# A minibinder against an AraC-type arabinose-binding/dimerisation domain

The target was an AraC-type arabinose-binding/dimerisation domain-containing protein from metagenomes, possibly just one domain of it.

Target sequence: MKPFRSFARFQIRWKEALGRPECPYLYRWTFLFFGYSIRLHHWLKSDDRRCFHDHSSSLISIILRGHYINVTPTGRHHVKAGSIWRAKAESRHYLDIPKGGAWTLLFFGRPYRKWCFWVDGHRRMRPLKYFHKYGIIQDENYQ

Starting minibinder: MDFVEEYERATSPAARTRVARGMLEEARSAGKLSPEQAERFQRALDALSDSDDPEAEGYAVEIFKILQSA

In silico complex, binder last:
Amino acid sequence: MKPFRSFARFQIRWKEALGRPECPYLYRWTFLFFGYSIRLHHWLKSDDRRCFHDHSSSLISIILRGHYINVTPTGRHHVKAGSIWRAKAESRHYLDIPKGGAWTLLFFGRPYRKWCFWVDGHRRMRPLKYFHKYGIIQDENYQ
Amino acid sequence: MDFVEEYERATSPAARTRVARGMLEEARSAGKLSPEQAERFQRALDALSDSDDPEAEGYAVEIFKILQSA
């Protein structure tokens, strides 16, 4: 059975904060159309750097301003304004965002799988279970 | 009305988003939760996490983050 059967026809979500309320790590603008999405991200802080995560669809990322490191199992890849990269949904990574942040424009395909964290390098764990077990530590000042 | 019931009765992704955002706002305005409120939010998180709407789990994660920040 496919994990998703309900796709937005058209939907706009304006500047949603992600992360802890007092220190968001990301602001997101989203345009959804027939399951596809275009998202503008203002990255303030890194992803959860404890584990790689994967995605529910393939994506293309265009870096508009700033720079960051795309960390994958094969290494750390510096990415800067003007860069374009793409990934399959199954690709694993996290973003390491330096001070000053970054702006990215993302194009997502239609979701076809549920995304997970990869614990211990080989075990997929759904996001809510992951955060429940390991806590929330995506801000810059708790390390 | 219970958020789980309202969410599951929603007939469109837009309506589901509105319900999930309403729950996010309630979590943001809540202070310390009573045991009853905590159970209500937990049921809602489970429903969002199991939803056939790809946007739902993102809201569940964000609600969880708010509740853990209290």
């Amino acid at each position: 059975m496919k994990p998703f059967r309900s796709f937005a026809r058209f939907q706009i979500r304006w500047k949603e904060a992600l992360g802890r309320p007092e220190c968001p790590y990301l602001y997101r603008w989203t345009f959804l159309f027939f399951g596809y999405s275009i998202r503008l991200h203002h990255w303030l802080k890194s992803d959860d750097r404890r584990c790689f995560h994967d995605h529910s669809s393939s994506l293309i990322s265009i870096i508009l301003r700033g720079h960051y490191i795309n960390v994958t199992p094969t290494g750390r890849h510096h990415v800067k304004a003007g860069s374009i990269w793409r990934a399959k949904a199954e690709s694993r990574h996290y973003l390491d965002i330096p001070k000053g942040g970054a702006w990215t424009l993302l194009f997502f395909g239609r979701p076809y799988r549920k995304w997970c964290f990869w614990v211990d390098g080989h075990r997929r764990m759904r996001p809510l279970k992951y955060f429940h077990k390991y806590g929330i530590i995506q801000d810059e000042n708790y390390q | 009305m219970d958020f789980v019931e309202e969410y599951e009765r929603a007939t469109s992704p837009a309506a589901r988003t509105r319900v999930a955002r309403g729950m996010l706002e309630e979590a943001r305005s809540a202070g310390k939760l009573s045991p009853e409120q905590a159970e209500r939010f937990q049921r809602a998180l489970d429903a969002l996490s199991d939803s056939d709407d790809p946007e739902a789990e993102g809201y569940a994660v964000e609600i969880f983050k708010i509740l853990q920040s209290a």

Nothing was measured in a laboratory: every structure and every outcome below is a computed prediction.

## Contacts from helices 2 and 4

Against the target, A14L+Y59K made for a far worse predicted binder than the starting design. Y59, in binder helix 4, had lain against target R13 and hydrogen-bonded to it and to target E16, while A14, in helix 2, only grazed target Q11. The mutant had no reliable pose. Replacing an aromatic ring with a positive charge beside an arginine may have been costly, but the larger leucine could also have contributed.

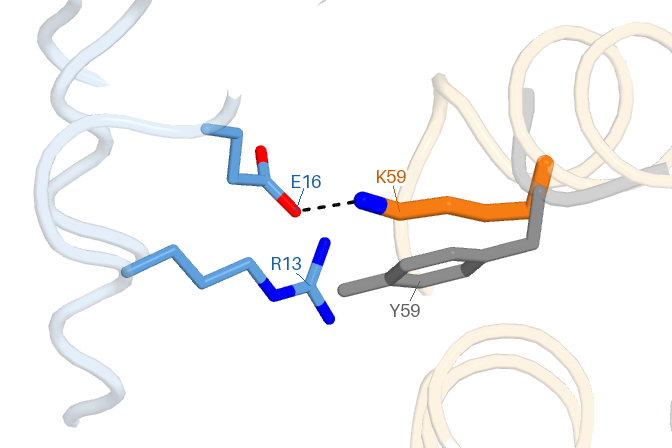
Y59K beside target R13 and E16, with the old side chain in gray, the new one in orange and target residues in blue. Dashes in these pictures mark polar contacts in a single prediction; some don't hold up in repeat predictions, and the text doesn't count them.

Owing to R28Q, the modelled complex strengthened. The arginine in binder helix 2 had hardly reached target A17, whereas the shorter, neutral glutamine hydrogen-bonded to its backbone, a plausible source of the gain. The hydrogen bond to target Q11 also passed from binder T17 to the backbone of binder A14. This mutant became the current lead, the design on which further substitutions were made.

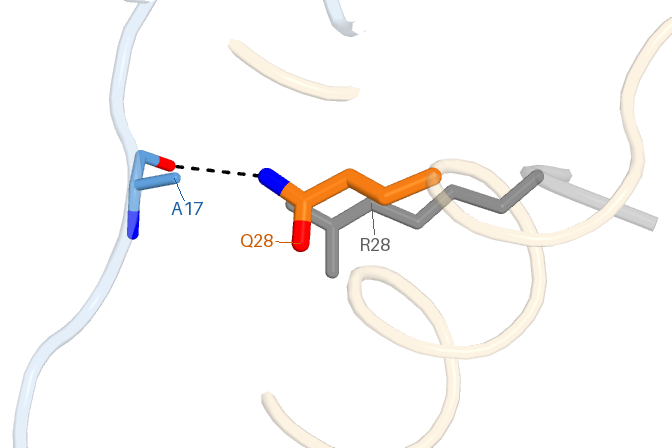
R28Q beside target A17.

V61I+F64Y: predicted binding improved over the current lead. Both helix 4 positions faced a largely hydrophobic patch. Isoleucine kept valine's contacts with target L128 and F131 and added P127, while tyrosine stayed against target L128, F131 and I136 but no longer packed against H132. Fuller coverage of the patch may have helped, although neither substitution was tested alone. Both were carried forward.

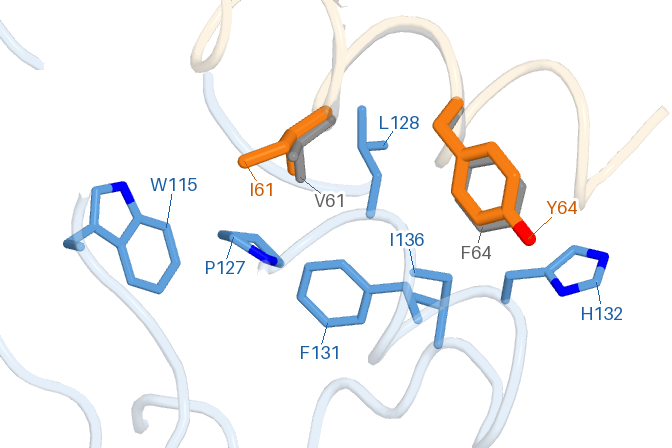
V61I+F64Y with target W115, P127, L128, F131, H132 and I136.

Against the target, Q28W+E55T made for a much poorer predicted binder, and no dependable pose emerged. E55, in binder helix 4, had formed salt bridges with target R13 and R39 and rested against L32. Threonine is short and uncharged, so it could not replace those bridges, and tryptophan removed the amide that had bonded to target A17. Either loss might have mattered, and the lead was retained.

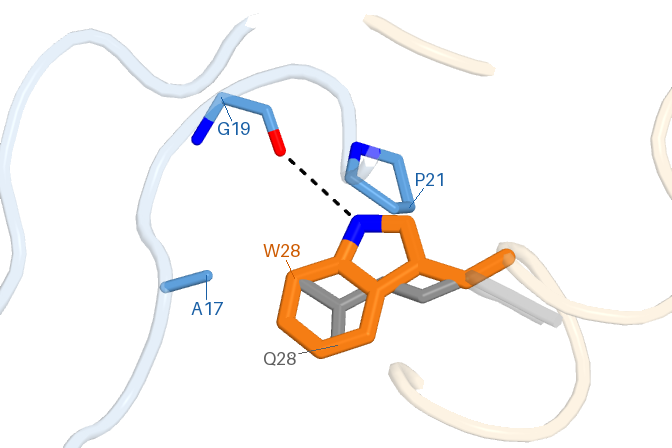
Q28W near target A17, G19 and P21.

Owing to P54S+I66V, the modelled complex grew stronger, and this mutant became the current lead. In binder helix 4, serine touched target F4, F7 and P111 just as proline had, and valine replaced isoleucine against target P21. With the same partners before and after, the contacts did not explain the gain.

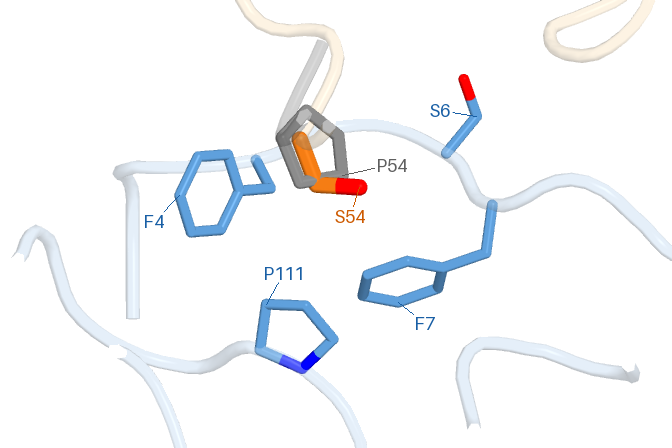
P54S with target F4, S6, F7 and P111.

R21Y+E62I: predicted binding fell far below that of the current lead. R21, in binder helix 2, had formed a salt bridge with target E16 and hydrogen bonds to the backbone of W14 and K15. Tyrosine lay against target E16 and bonded to the A17 backbone instead. In helix 4, isoleucine kept E62's contact with target L18 and added Y25, but its hydrocarbon side chain could not bond to the G19 backbone. The new contacts apparently did not compensate for the polar ones lost.

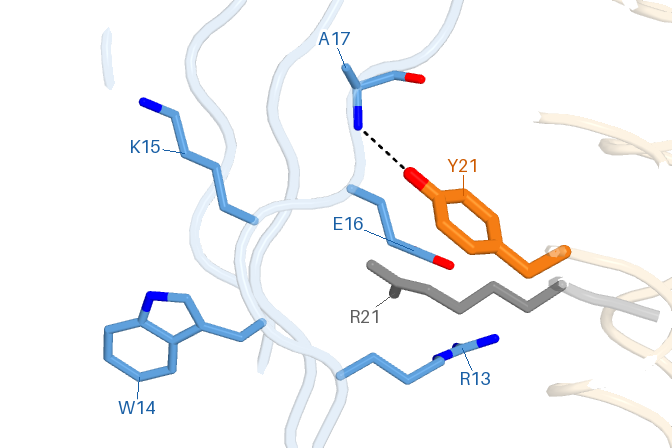
R21Y with target R13, W14, K15, E16 and A17.

Against the target, Q28W+S54V made for a far weaker binder in the prediction. Tryptophan spread over target A17, G19, R20 and P21 but lost the hydrogen bond to A17. Valine kept target F4 and P111 and exchanged F7 for S56. Q28W had now appeared in two large setbacks, which cast suspicion on it without isolating its effect.

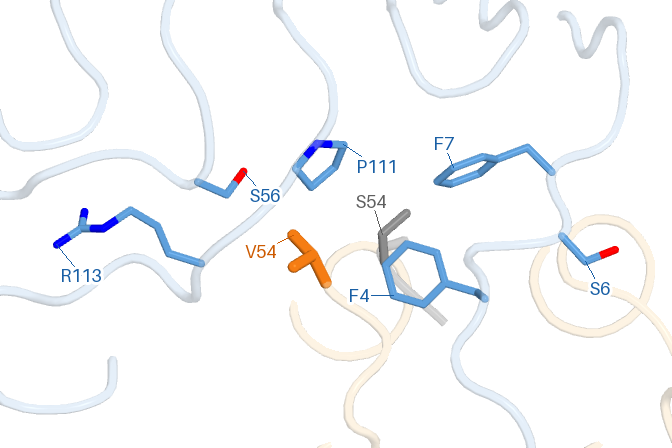
S54V with target F4, S6, F7, S56, P111 and R113.

Owing to S54W+K65I, the contacts changed, yet the modelled complex stayed about as strong as before. Tryptophan left target F4, kept F7 and P111, and reached Y112 and R113. Further along binder helix 4, isoleucine retained lysine's contacts with target G19 and I136 and added R20. Position 54 evidently had room for a large ring, though opposing effects could have cancelled. Neither substitution was kept.

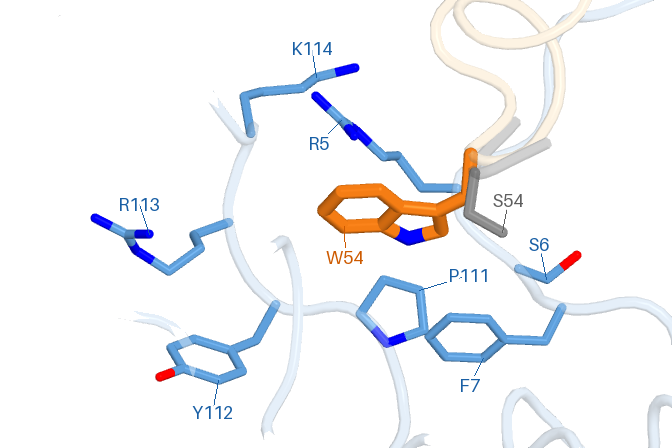
S54W with target R5, S6, F7, P111, Y112, R113 and K114.

P13S+R21M: predicted binding deteriorated relative to the current lead. P13, in binder helix 2, had rested on target S6, F7 and A8, whereas serine hydrogen-bonded to Q11. Methionine gave up arginine's polar contacts and touched target F4 instead. Binder D52 also lost its backbone hydrogen bond with target R5. The decline could not be assigned to either substitution.

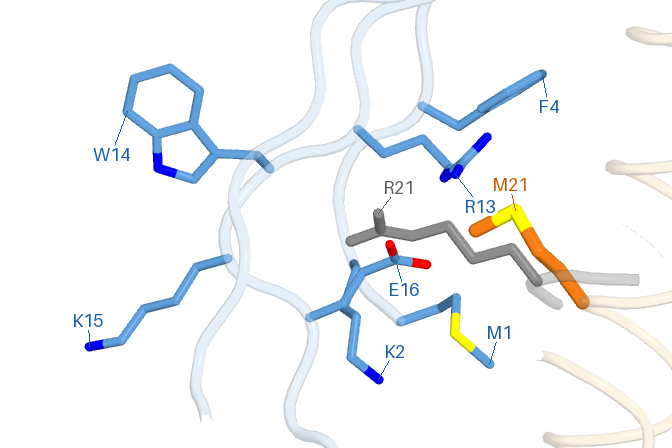
R21M with target M1, K2, F4, R13, W14, K15 and E16.

Against the target, K65L made for a worse predicted binder. Leucine touched target G19 and I136 just as lysine had, so the local packing offered no explanation. The losses lay elsewhere: binder R21 released the target K15 backbone, S54 left target F7, and Y59 stopped packing against target E16. The substitution may have subtly changed how the binder was seated.

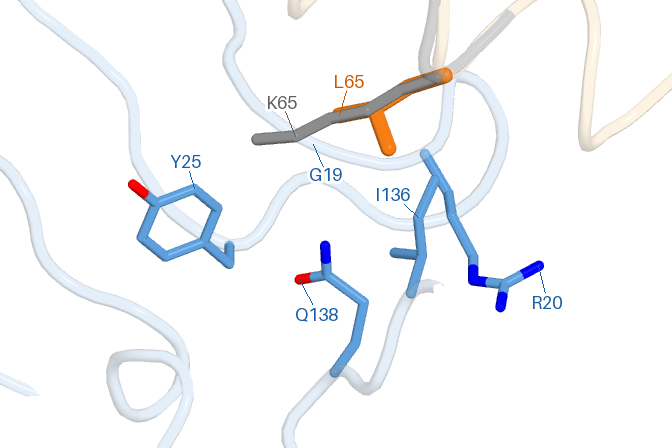
K65L with target G19, R20, Y25, I136 and Q138.

Owing to A14F+E62D, the modelled complex weakened greatly. Phenylalanine lay against target Q11, but the backbone hydrogen bond made by alanine disappeared. Aspartate still bonded to the target G19 backbone but, being one carbon shorter than glutamate, no longer packed against L18. Binder Q28 also lost its bond to target A17. Extra bulk at 14, reduced reach at 62, or both could have been responsible.

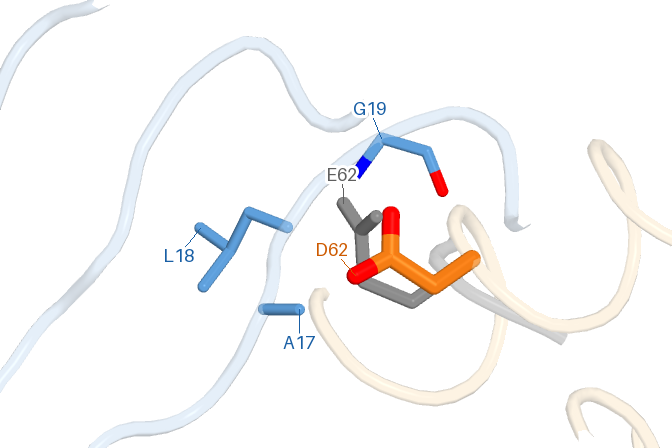
E62D with target A17, L18 and G19.

## A binder loop and the helical contacts

L33F: predicted binding held steady against the current lead. Neither side chain at this binder loop position made a lasting contact with the target, which probably explains the indifference. Leucine was retained.

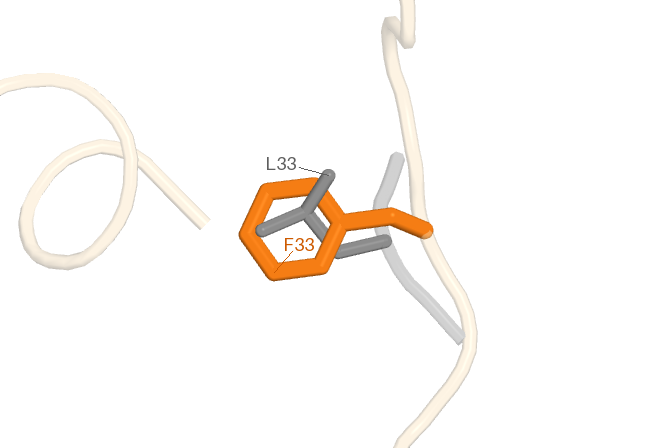
L33F, with no target residue close enough to be drawn.

Against the target, R21Q made for an essentially unchanged predicted binder and was not adopted. Glutamine only brushed target R13, W14 and E16, giving up arginine's salt bridge and hydrogen bonds. Those interactions therefore seemed dispensable, and their loss alone was an unlikely explanation for the earlier mutants containing R21Y or R21M.

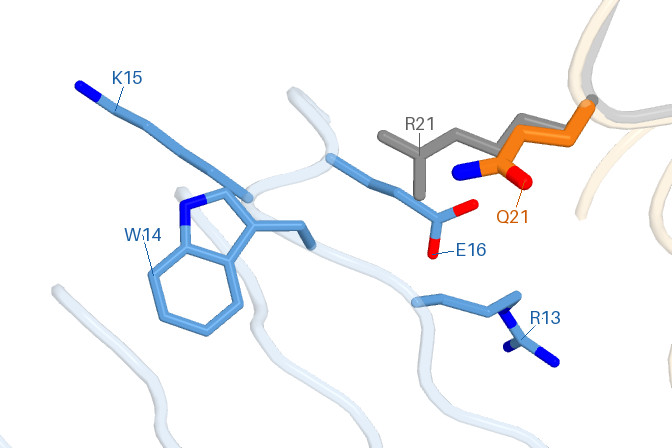
R21Q with target R13, W14, K15 and E16.

Owing to R16Y+Q68Y, the pose shifted, but the modelled complex was about as strong as before. R16, in binder helix 2, had sat near the like-charged target R5, whereas tyrosine hydrogen-bonded to target K114 and R126. Position 68, in helix 4, only skimmed target I136 with either side chain. Binder V4 and Y7, in helix 1, gained contacts while P13 lost its own, so gains and losses may have balanced. The lead stayed in place.

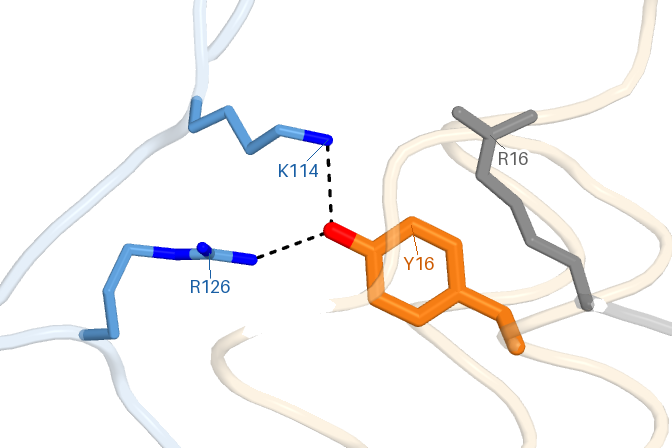
R16Y with target K114 and R126, the old binder laid onto the new pose.

K65Y: predicted binding dropped below that of the current lead. Tyrosine kept target G19 and I136 and added R20 and Y25, but binder A14 and R21 lost hydrogen bonds to the target. As with K65L, the effect seemed to spread beyond the substituted site. Lysine's flexibility or charge may have suited this position, although isoleucine had been tolerated alongside S54W.

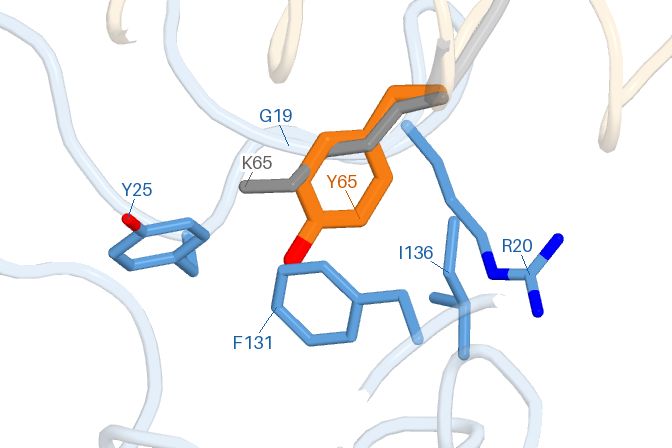
K65Y with target G19, R20, Y25, F131 and I136.

Against the target, E55F+E62W made for a far worse predicted binder, with a shifted pose. Phenylalanine touched target R13, R28, T30, L32 and R39 but could form no salt bridges. Tryptophan contacted target L18, G19 and R28 without the hydrogen bond to G19. Broader packing was apparently a poor exchange for two carboxylates on this arginine-rich surface.

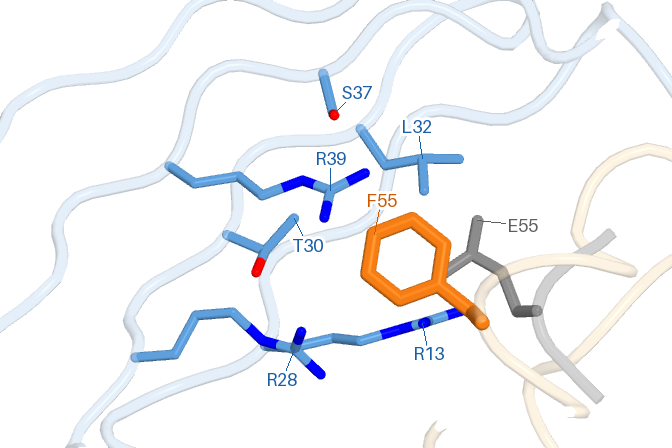
E55F with target R13, R28, T30, L32, S37 and R39.

Owing to T17I+Q42E, the modelled complex strengthened, and both substitutions were kept. T17, in binder helix 2, had touched target Q11 and R13, whereas isoleucine made no persistent contact. Position 42, in helix 3, made none before or after. The pose shifted: binder P13 left target S6, F7 and A8, while V4 and Y7 settled on target L128, with V4 also reaching H132. The benefit was presumably indirect, though a similar shift with R16Y+Q68Y had brought no gain.

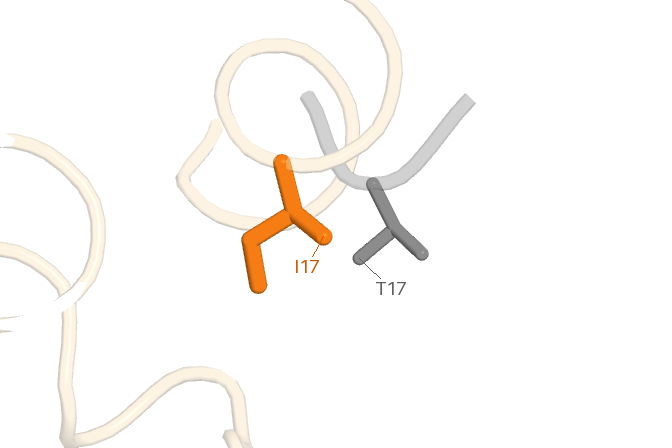
T17I, with the old binder laid onto the new pose and no target residue close enough to be drawn.

## The interface as a whole

The best design carried T17I, R28Q, Q42E, P54S, V61I, F64Y and I66V. It was predicted to bind far better than the start, with a confidently modelled interface.

Final sequence: MDFVEEYERATSPAARIRVARGMLEEAQSAGKLSPEQAERFERALDALSDSDDSEAEGYAIEIYKVLQSA

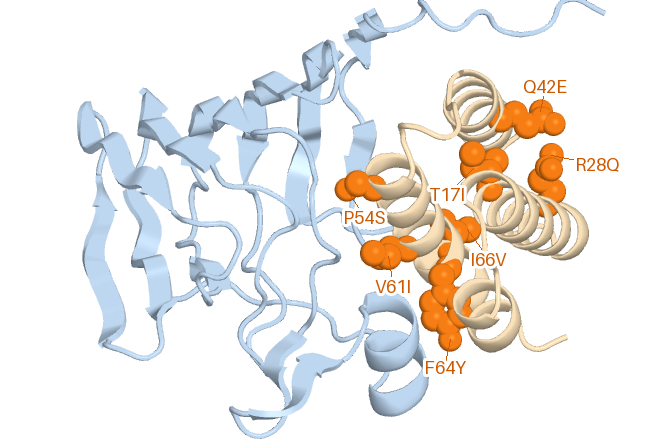
The final complex, with the target in pale blue, the binder in pale orange and side chains that differ from the start as orange spheres.

The predictions favored an interface carried by binder helix 4. Its acidic residues met target arginines, E55 pairing with R13 and R39, and E57 with R126. Binder Y59 offered a ring and a hydroxyl to target R13 and E16, while E62 had the length to touch target L18 and bond to the G19 backbone.

The patch around target P127, L128, F131, H132 and I136 suited hydrophobic and aromatic side chains: binder I61 and Y64, the latter finally hydrogen-bonding to H132, supported by V4 and Y7. Small residues served at 54, by target P111, and at 66, by target P21, and lysine was preferred to leucine or tyrosine at 65. Glutamine at 28 helped in the earlier pose, although it was not among the final contacts.

The predictions argued against replacing E55, Y59 or E62, and against bulky residues at 14 or 28, with the caution that all these changes were tested in pairs. Extra packing gained at the expense of polar contacts was generally not favored.